# Shaping a nanobody against a DUF6664 domain-containing protein

The starting design was a 116-residue nanobody lying across a largely helical surface of its target, a DUF6664 domain-containing protein from Eubacteriales. Every structure and every effect on binding described here was a computational prediction, not a measurement.

Target sequence: MAKDLSFSTFLDEYDTDFFDYLSKTSTACHSETRYKELTEKIKTLYEQYPNVRKVLDVDRPCELSAEECTALSEVLKCKNEIANLELKEVYFKGCIDCVSYLKKLSIL

Starting design: QLQLVESGGGLVQAGGSLRLSCTASGSTGDAGWFRQGPGKEREFVAYIFSANGSTYYADSVKGRFTISRDNAKNTLYLQMNSLKSEDTAVYYCAADLSTFLGKTVWGKGTRVTVSS

Residues are numbered sequentially along each chain, without an antibody numbering scheme.

Three parts of the binder met the target. Its third binding loop, CDR3, set Leu97 through Leu101 against two helical stretches of the target, Phe19 to Ser26 and Lys79 to Val90. Its CDR2 region, Phe49 through Tyr56, lay along the target between His30 and Glu47. Its framework reached target Arg53, Asp57 and Arg60, with a salt bridge from binder Glu41 to that last arginine. Each trial altered the working design, meaning the best design so far.

## CDR3 and the neighbouring loops

Trial 1 put histidine in place of Asn52 and asparagine in place of Phe100. Asn52 had only grazed target Glu40. Phe100 had nestled among target Leu22, Ser26, Ala83, Glu86, Leu87 and Val90, its backbone hydrogen-bonded to Glu86. The prediction was a large loss in affinity. The variant could not be placed reliably on the target. A small polar amide plausibly suited the mostly nonpolar pocket poorly, although the two changes were not separated.

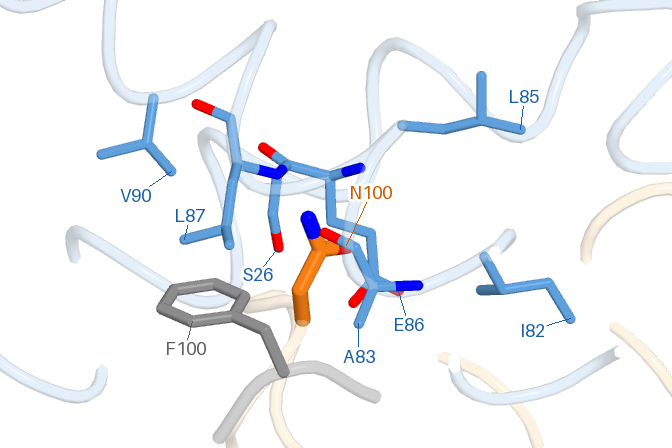
Asparagine (orange) in place of Phe100 (gray), overlaid on the earlier pose, with target residues including Ala83, Glu86 and Leu87 in blue. Here and below, any dashes link polar atoms that lie close in one sampled model; the description keeps to bonds found in a majority of the models.

Trial 2 put threonine in place of Leu101, which had rested against target Phe19, Leu22 and Ser23. The change seemed neutral for predicted binding and was not kept. Threonine retained only the Phe19 contact. Elsewhere, binder Ser98 gained packing and a hydrogen bond with target Ser23, while binder Ser54 lost its bond to target Lys43. These gains and losses may have cancelled.

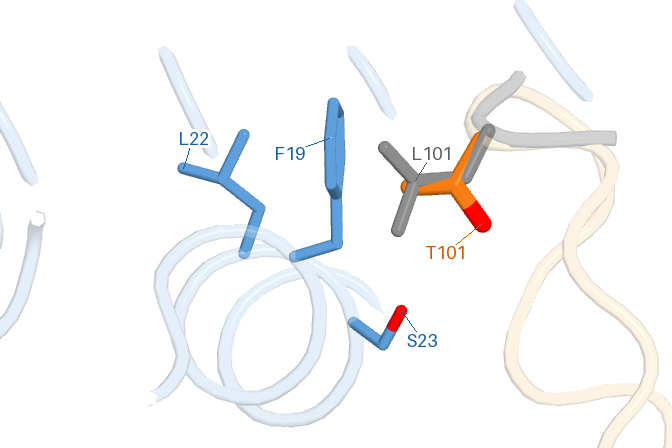
Threonine in place of Leu101, beside target Phe19, Leu22 and Ser23.

Trial 3 combined tyrosine in place of Asp30, in CDR1, with aspartate in place of Asn52. The old residues had just brushed target Tyr35 and Glu40, respectively. The pair was computed to strongly disfavor binding. No dependable structure emerged, but tyrosine may have been too bulky, or aspartate repelled by Glu40.

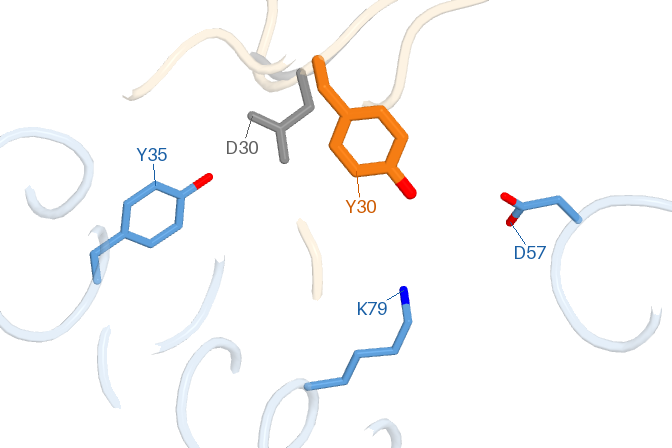
Tyrosine in place of Asp30, with target Tyr35, Asp57 and Lys79.

Trial 4 put tyrosine in place of both Phe49, which had lain against target Thr39 and Lys43, and Leu97, which had touched target Ser23. Carrying both, the binder was predicted to bind far worse than the working design. Its position on the target was uncertain. Burying a new hydroxyl at 49 or fitting a ring at 97 could each have been costly.

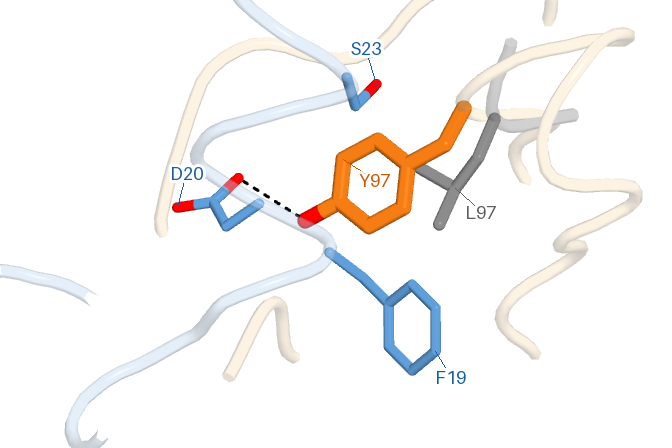
Tyrosine in place of Leu97, near target Phe19, Asp20 and Ser23.

Trial 5 put lysine in place of Asn52, at the edge of target Glu40, and asparagine in place of Thr99. That threonine had packed against target Lys79 and Ile82, with a backbone hydrogen bond to Glu86. This binder was expected to hold the target far more loosely. No reliable contacts could be read. Any attraction between the new lysine and Glu40 was apparently outweighed, perhaps by the loss of threonine's methyl group.

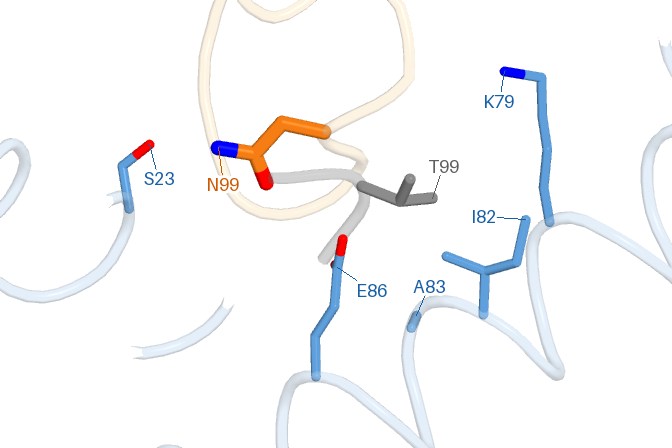
Asparagine in place of Thr99, overlaid on the earlier pose near target Lys79, Ile82 and Glu86.

Trial 6 put phenylalanine in place of Asp30, which had skimmed target Tyr35. The computed result was a probable loss in affinity. The complex was too uncertain to show why. Both aromatic replacements at this position had now appeared in poorer designs, suggesting limited room or a role for aspartate in shaping the loop.

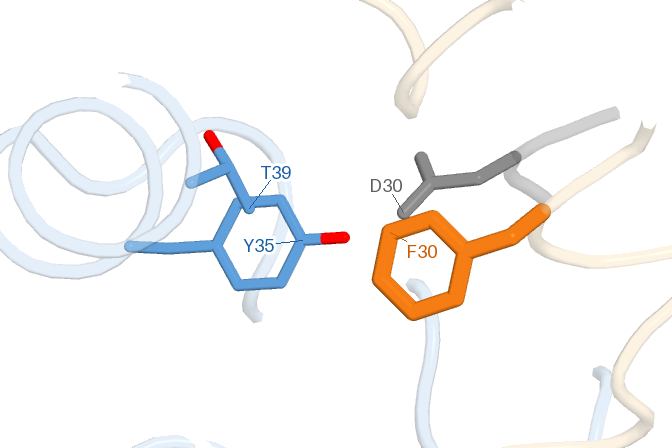
Phenylalanine in place of Asp30, near target Tyr35 and Thr39.

Trial 7 put asparagine in place of Ser98, which had hydrogen-bonded to target Ser26, and histidine in place of Phe100, the occupant of the pocket between the target's helices. The pair seemed to hurt predicted binding badly. Without a trustworthy structure, the damage could not be divided between the two positions.

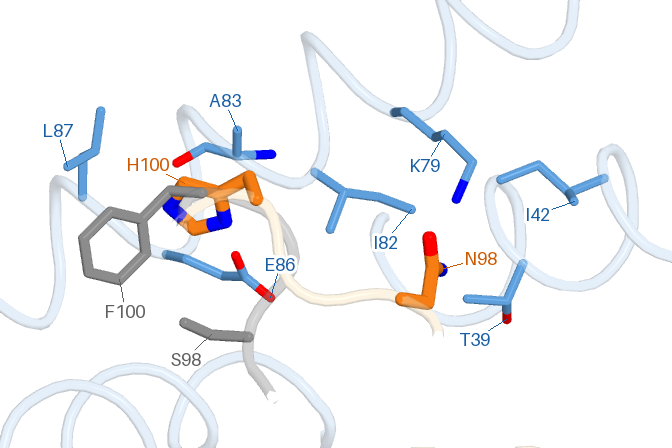
Asparagine in place of Ser98 and histidine in place of Phe100, overlaid on the earlier pose with target Lys79, Ile82, Glu86 and Leu87.

Trial 8 isolated histidine in place of Phe100, whose neighbours had included target Leu22, Leu87 and Val90. This single change strongly disfavored modelled binding. Again the binder had no well-defined placement. Histidine is aromatic, but smaller and more polar than phenylalanine, so the pocket probably needed hydrophobic bulk as well as a flat ring. This change alone could have accounted for the preceding result.

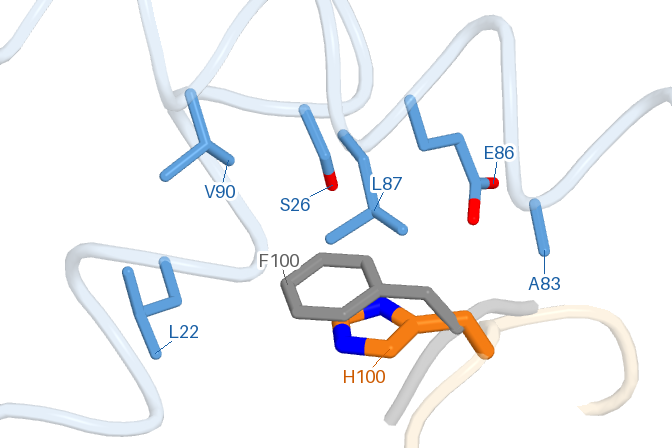
Histidine in place of Phe100, overlaid on the earlier pose among target Leu22, Ala83, Leu87 and Val90.

Trial 9 put valine in place of Phe49, which had covered target Thr39 and Lys43, and proline in place of Thr99, which had met target Lys79, Ile82 and Glu86. With these changes, the binder was predicted to bind far worse than the working design. Its contacts could not be assigned with confidence. Valine has less reach than phenylalanine, and proline restricts the backbone and removes its amide hydrogen, so either might have been responsible.

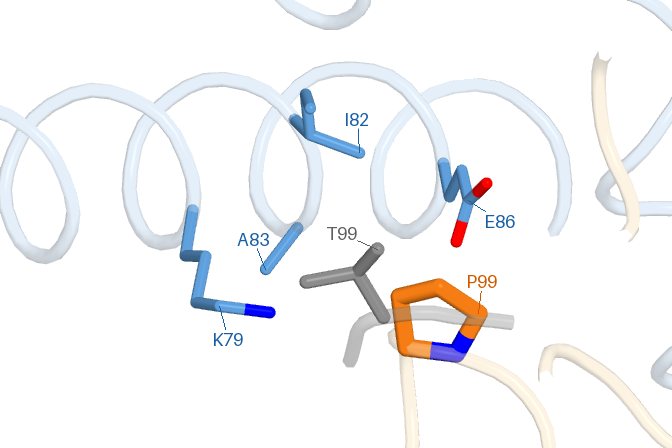
Proline in place of Thr99, beside target Lys79, Ile82, Ala83 and Glu86.

Trial 10 put arginine in place of Thr99, against the same target Lys79, Ile82 and Glu86. The modelled grip on the target became far looser. No convincing arrangement was found. Although Glu86 offered an opposite charge, the long arginine probably fitted poorly or came too near Lys79. The starting design remained the working design.

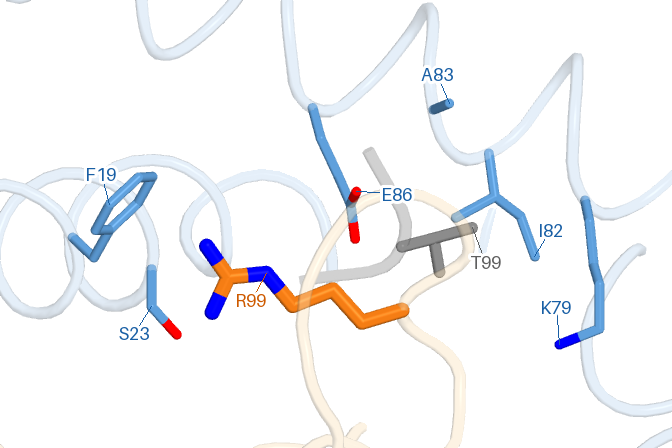
Arginine in place of Thr99, overlaid on the earlier pose near target Lys79, Ile82 and Glu86.

## CDR2 near target His30, and CDR3 near target Ile82

Trial 11 put glycine in place of Ala51, which had packed against target Tyr35 and Lys36. The prediction was a gain in affinity, and this became the working design. Glycine made only glancing contact with target His30, Tyr35 and Lys36. New hydrogen bonds joined binder Asn52 to target Glu40, and the backbones of binder Gln1 and Ser98 to target Asp17 and Ser23, respectively. Binder Ser54 lost its bond to target Lys43. The benefit was probably indirect, with glycine letting this particular design settle differently.

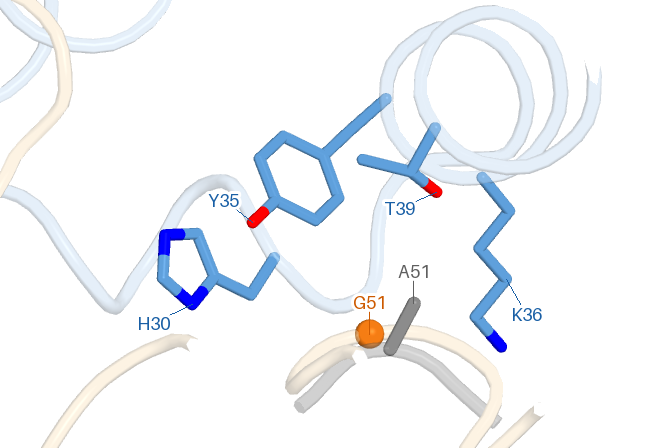
Glycine in place of Ala51, near target His30, Tyr35 and Lys36.

Trial 12 put glycine in place of Ser50, which had touched and hydrogen-bonded to target His30, and alanine in place of Thr99, the partner of target Lys79 and Ile82. Together they appeared to hurt computed binding. Gly50 scarcely reached His30. Ala99 kept the backbone bond to target Glu86 and the Ile82 contact, but exchanged Lys79 for Ala83. Binder Ser98 also lost its hydrogen bonds to target Ser23 and Ser26, suggesting that trimming side chains had loosened their surroundings too.

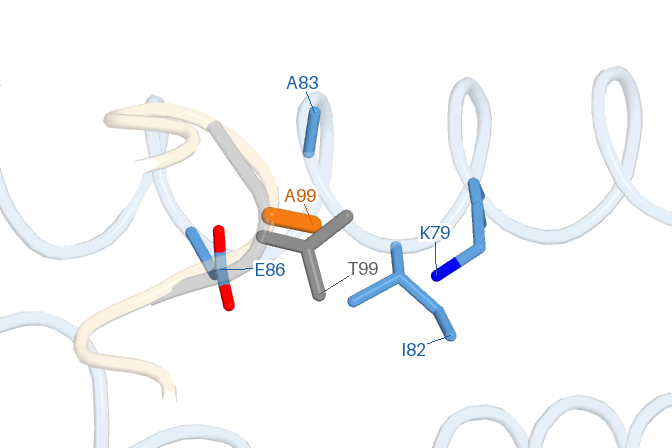
Alanine in place of Thr99, with target Lys79, Ile82, Ala83 and Glu86.

Trial 13 put glutamate in place of framework Tyr47, which had leaned on target Arg53, and tyrosine in place of Ser50, the partner of target His30. These changes were predicted to strongly disfavor binding. Glu47 formed a salt bridge with Arg53 but also sat close to the negative target Asp57, while Tyr50 packed against target Thr27 and His30. Hydrogen bonds from binder Leu2, Asn52 and Tyr56 to target Asp20, Glu40 and Arg53, respectively, disappeared. Charge repulsion, displacement by the new ring, or both may have outweighed the salt bridge.

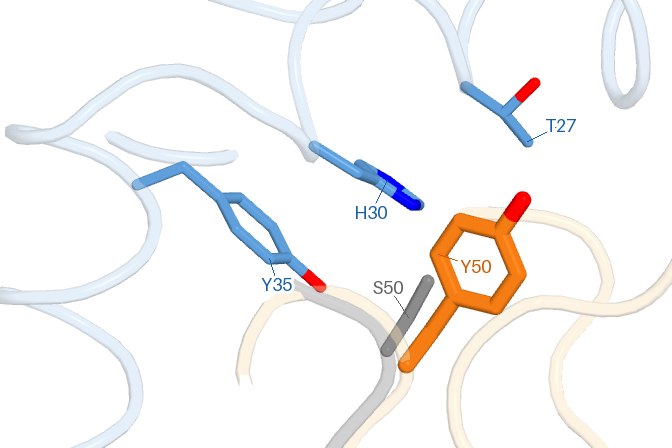
Tyrosine in place of Ser50, beside target Thr27, His30 and Tyr35.

Trial 14 put alanine in place of Ser98 and valine in place of Thr99. The serine had hydrogen-bonded to target Ser23 and Ser26, and the threonine had rested on target Lys79 and Ile82. Carrying both changes, the binder was expected to bind better than the working design, which it replaced. Ala98 packed against Ser23, Val99 added packing against target Glu86, and both kept their backbone hydrogen bonds. Valine preserves threonine's branched shape, so the pair may have kept the fit while sparing the cost of stripping water from hydroxyl groups. Neither change could be credited alone.

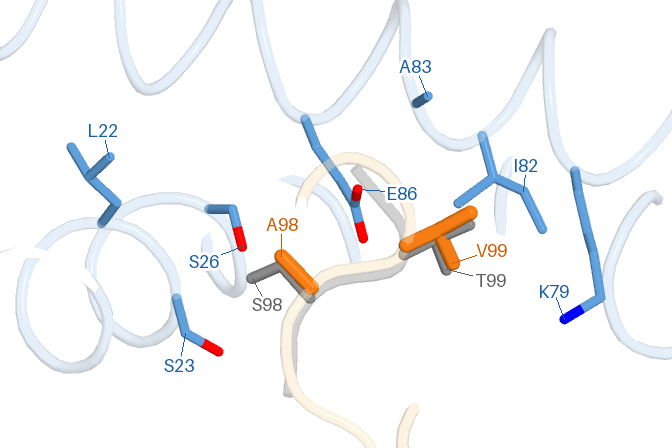
Alanine in place of Ser98 and valine in place of Thr99, with target Ser23, Ser26, Lys79, Ile82 and Glu86.

## CDR2 along the helix bearing target Glu40

Trial 15 restored alanine in place of Gly51, which had lightly touched target His30, Tyr35 and Lys36. This binder was predicted to hold the target about as tightly as the working design, so glycine stayed. Alanine regained packing against Tyr35. Glycine's earlier advantage therefore seemed to depend on the rest of the sequence, for reasons the contacts did not reveal.

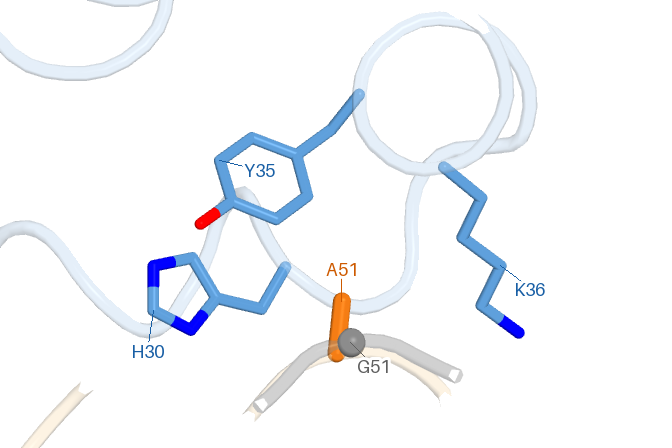
Alanine in place of Gly51, near target His30, Tyr35 and Lys36.

Trial 16 put threonine in place of Asn52, by now hydrogen-bonded to target Glu40, and glutamine in place of Gly102, which had no consistent target contact. Computed affinity rose, and both changes entered the working design. Thr52 kept the hydrogen bond and added packing against target Lys36 and Glu40. Binder Ser54 gained a bond to Glu40, while binder Ser50 lost its bond to target His30. Gln102 still made no lasting contact, so threonine was the likelier contributor, though an effect of glutamine on loop shape could not be excluded.

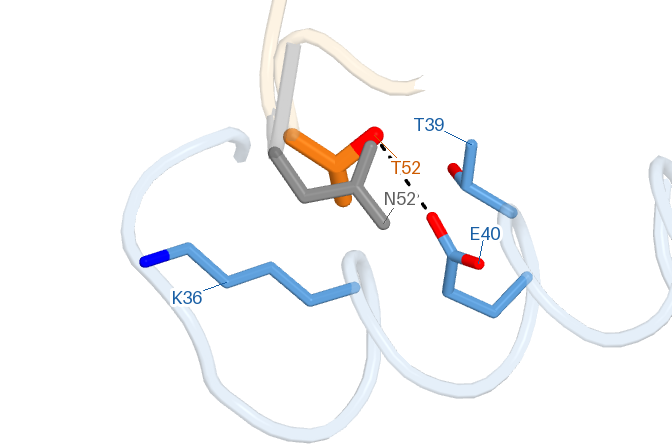
Threonine in place of Asn52, beside target Lys36, Thr39 and Glu40.

Trial 17 put aspartate in place of Phe49, which had packed against target Thr39 and Lys43, and asparagine in place of Thr55, whose backbone had bonded to Lys43. The pair seemed to hurt predicted binding severely and was not kept. Asp49 only grazed target Tyr35, Thr39 and Lys43, Asn55 had no stable contact, and binder Thr52 lost its hold on target Lys36 and Glu40. A short carboxylate probably could not replace the ring's packing, even near a lysine, although the change at 55 may also have contributed.

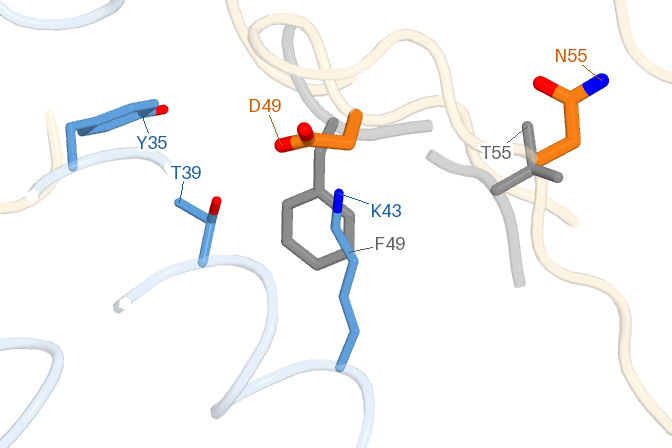
Aspartate in place of Phe49 and asparagine in place of Thr55, with target Tyr35, Thr39 and Lys43.

## The whole interface

The best design came from trial 16 and differed from the start by Gly51, Thr52, Ala98, Val99 and Gln102. It was predicted to bind far better than the starting design, and its interface was modelled with confidence.

Final design: QLQLVESGGGLVQAGGSLRLSCTASGSTGDAGWFRQGPGKEREFVAYIFSGTGSTYYADSVKGRFTISRDNAKNTLYLQMNSLKSEDTAVYYCAADLAVFLQKTVWGKGTRVTVSS

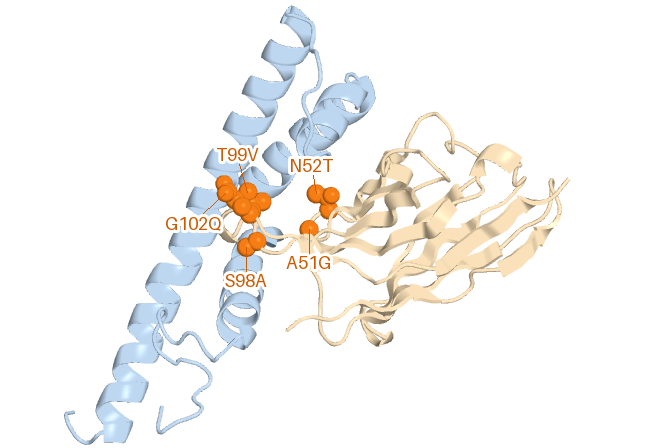
The final complex, with the target pale blue, the binder pale orange and the side chains that differ from the start as orange spheres.

In CDR3, the predictions favored a hydrophobic ring at binder position 100, seated among target Leu22, Ala83, Leu87 and Val90. Beside it they favored compact nonpolar residues, alanine at 98 together with valine at 99, with backbone hydrogen bonds to target Ser23 and Glu86 intact. Position 101 accepted either leucine or threonine.

Around CDR2, the favored binder kept phenylalanine at 49 against target Thr39 and Lys43, serine at 50 and a tiny residue at 51. Threonine at 52, introduced alongside Gln102, both packed against and bonded to target Glu40. Binder Phe44, Tyr47 and Tyr56 gathered around target Arg53, and binder Glu41 paired with target Arg60, though of these only Tyr47 was ever varied.

The clearest things to avoid, each predicted to weaken binding on its own, were histidine at binder position 100, arginine at 99 and phenylalanine at 30. Paired changes also cautioned, less directly, against replacing Phe49, adding bulk at 50 or 97, and placing a negative charge beside target Asp57.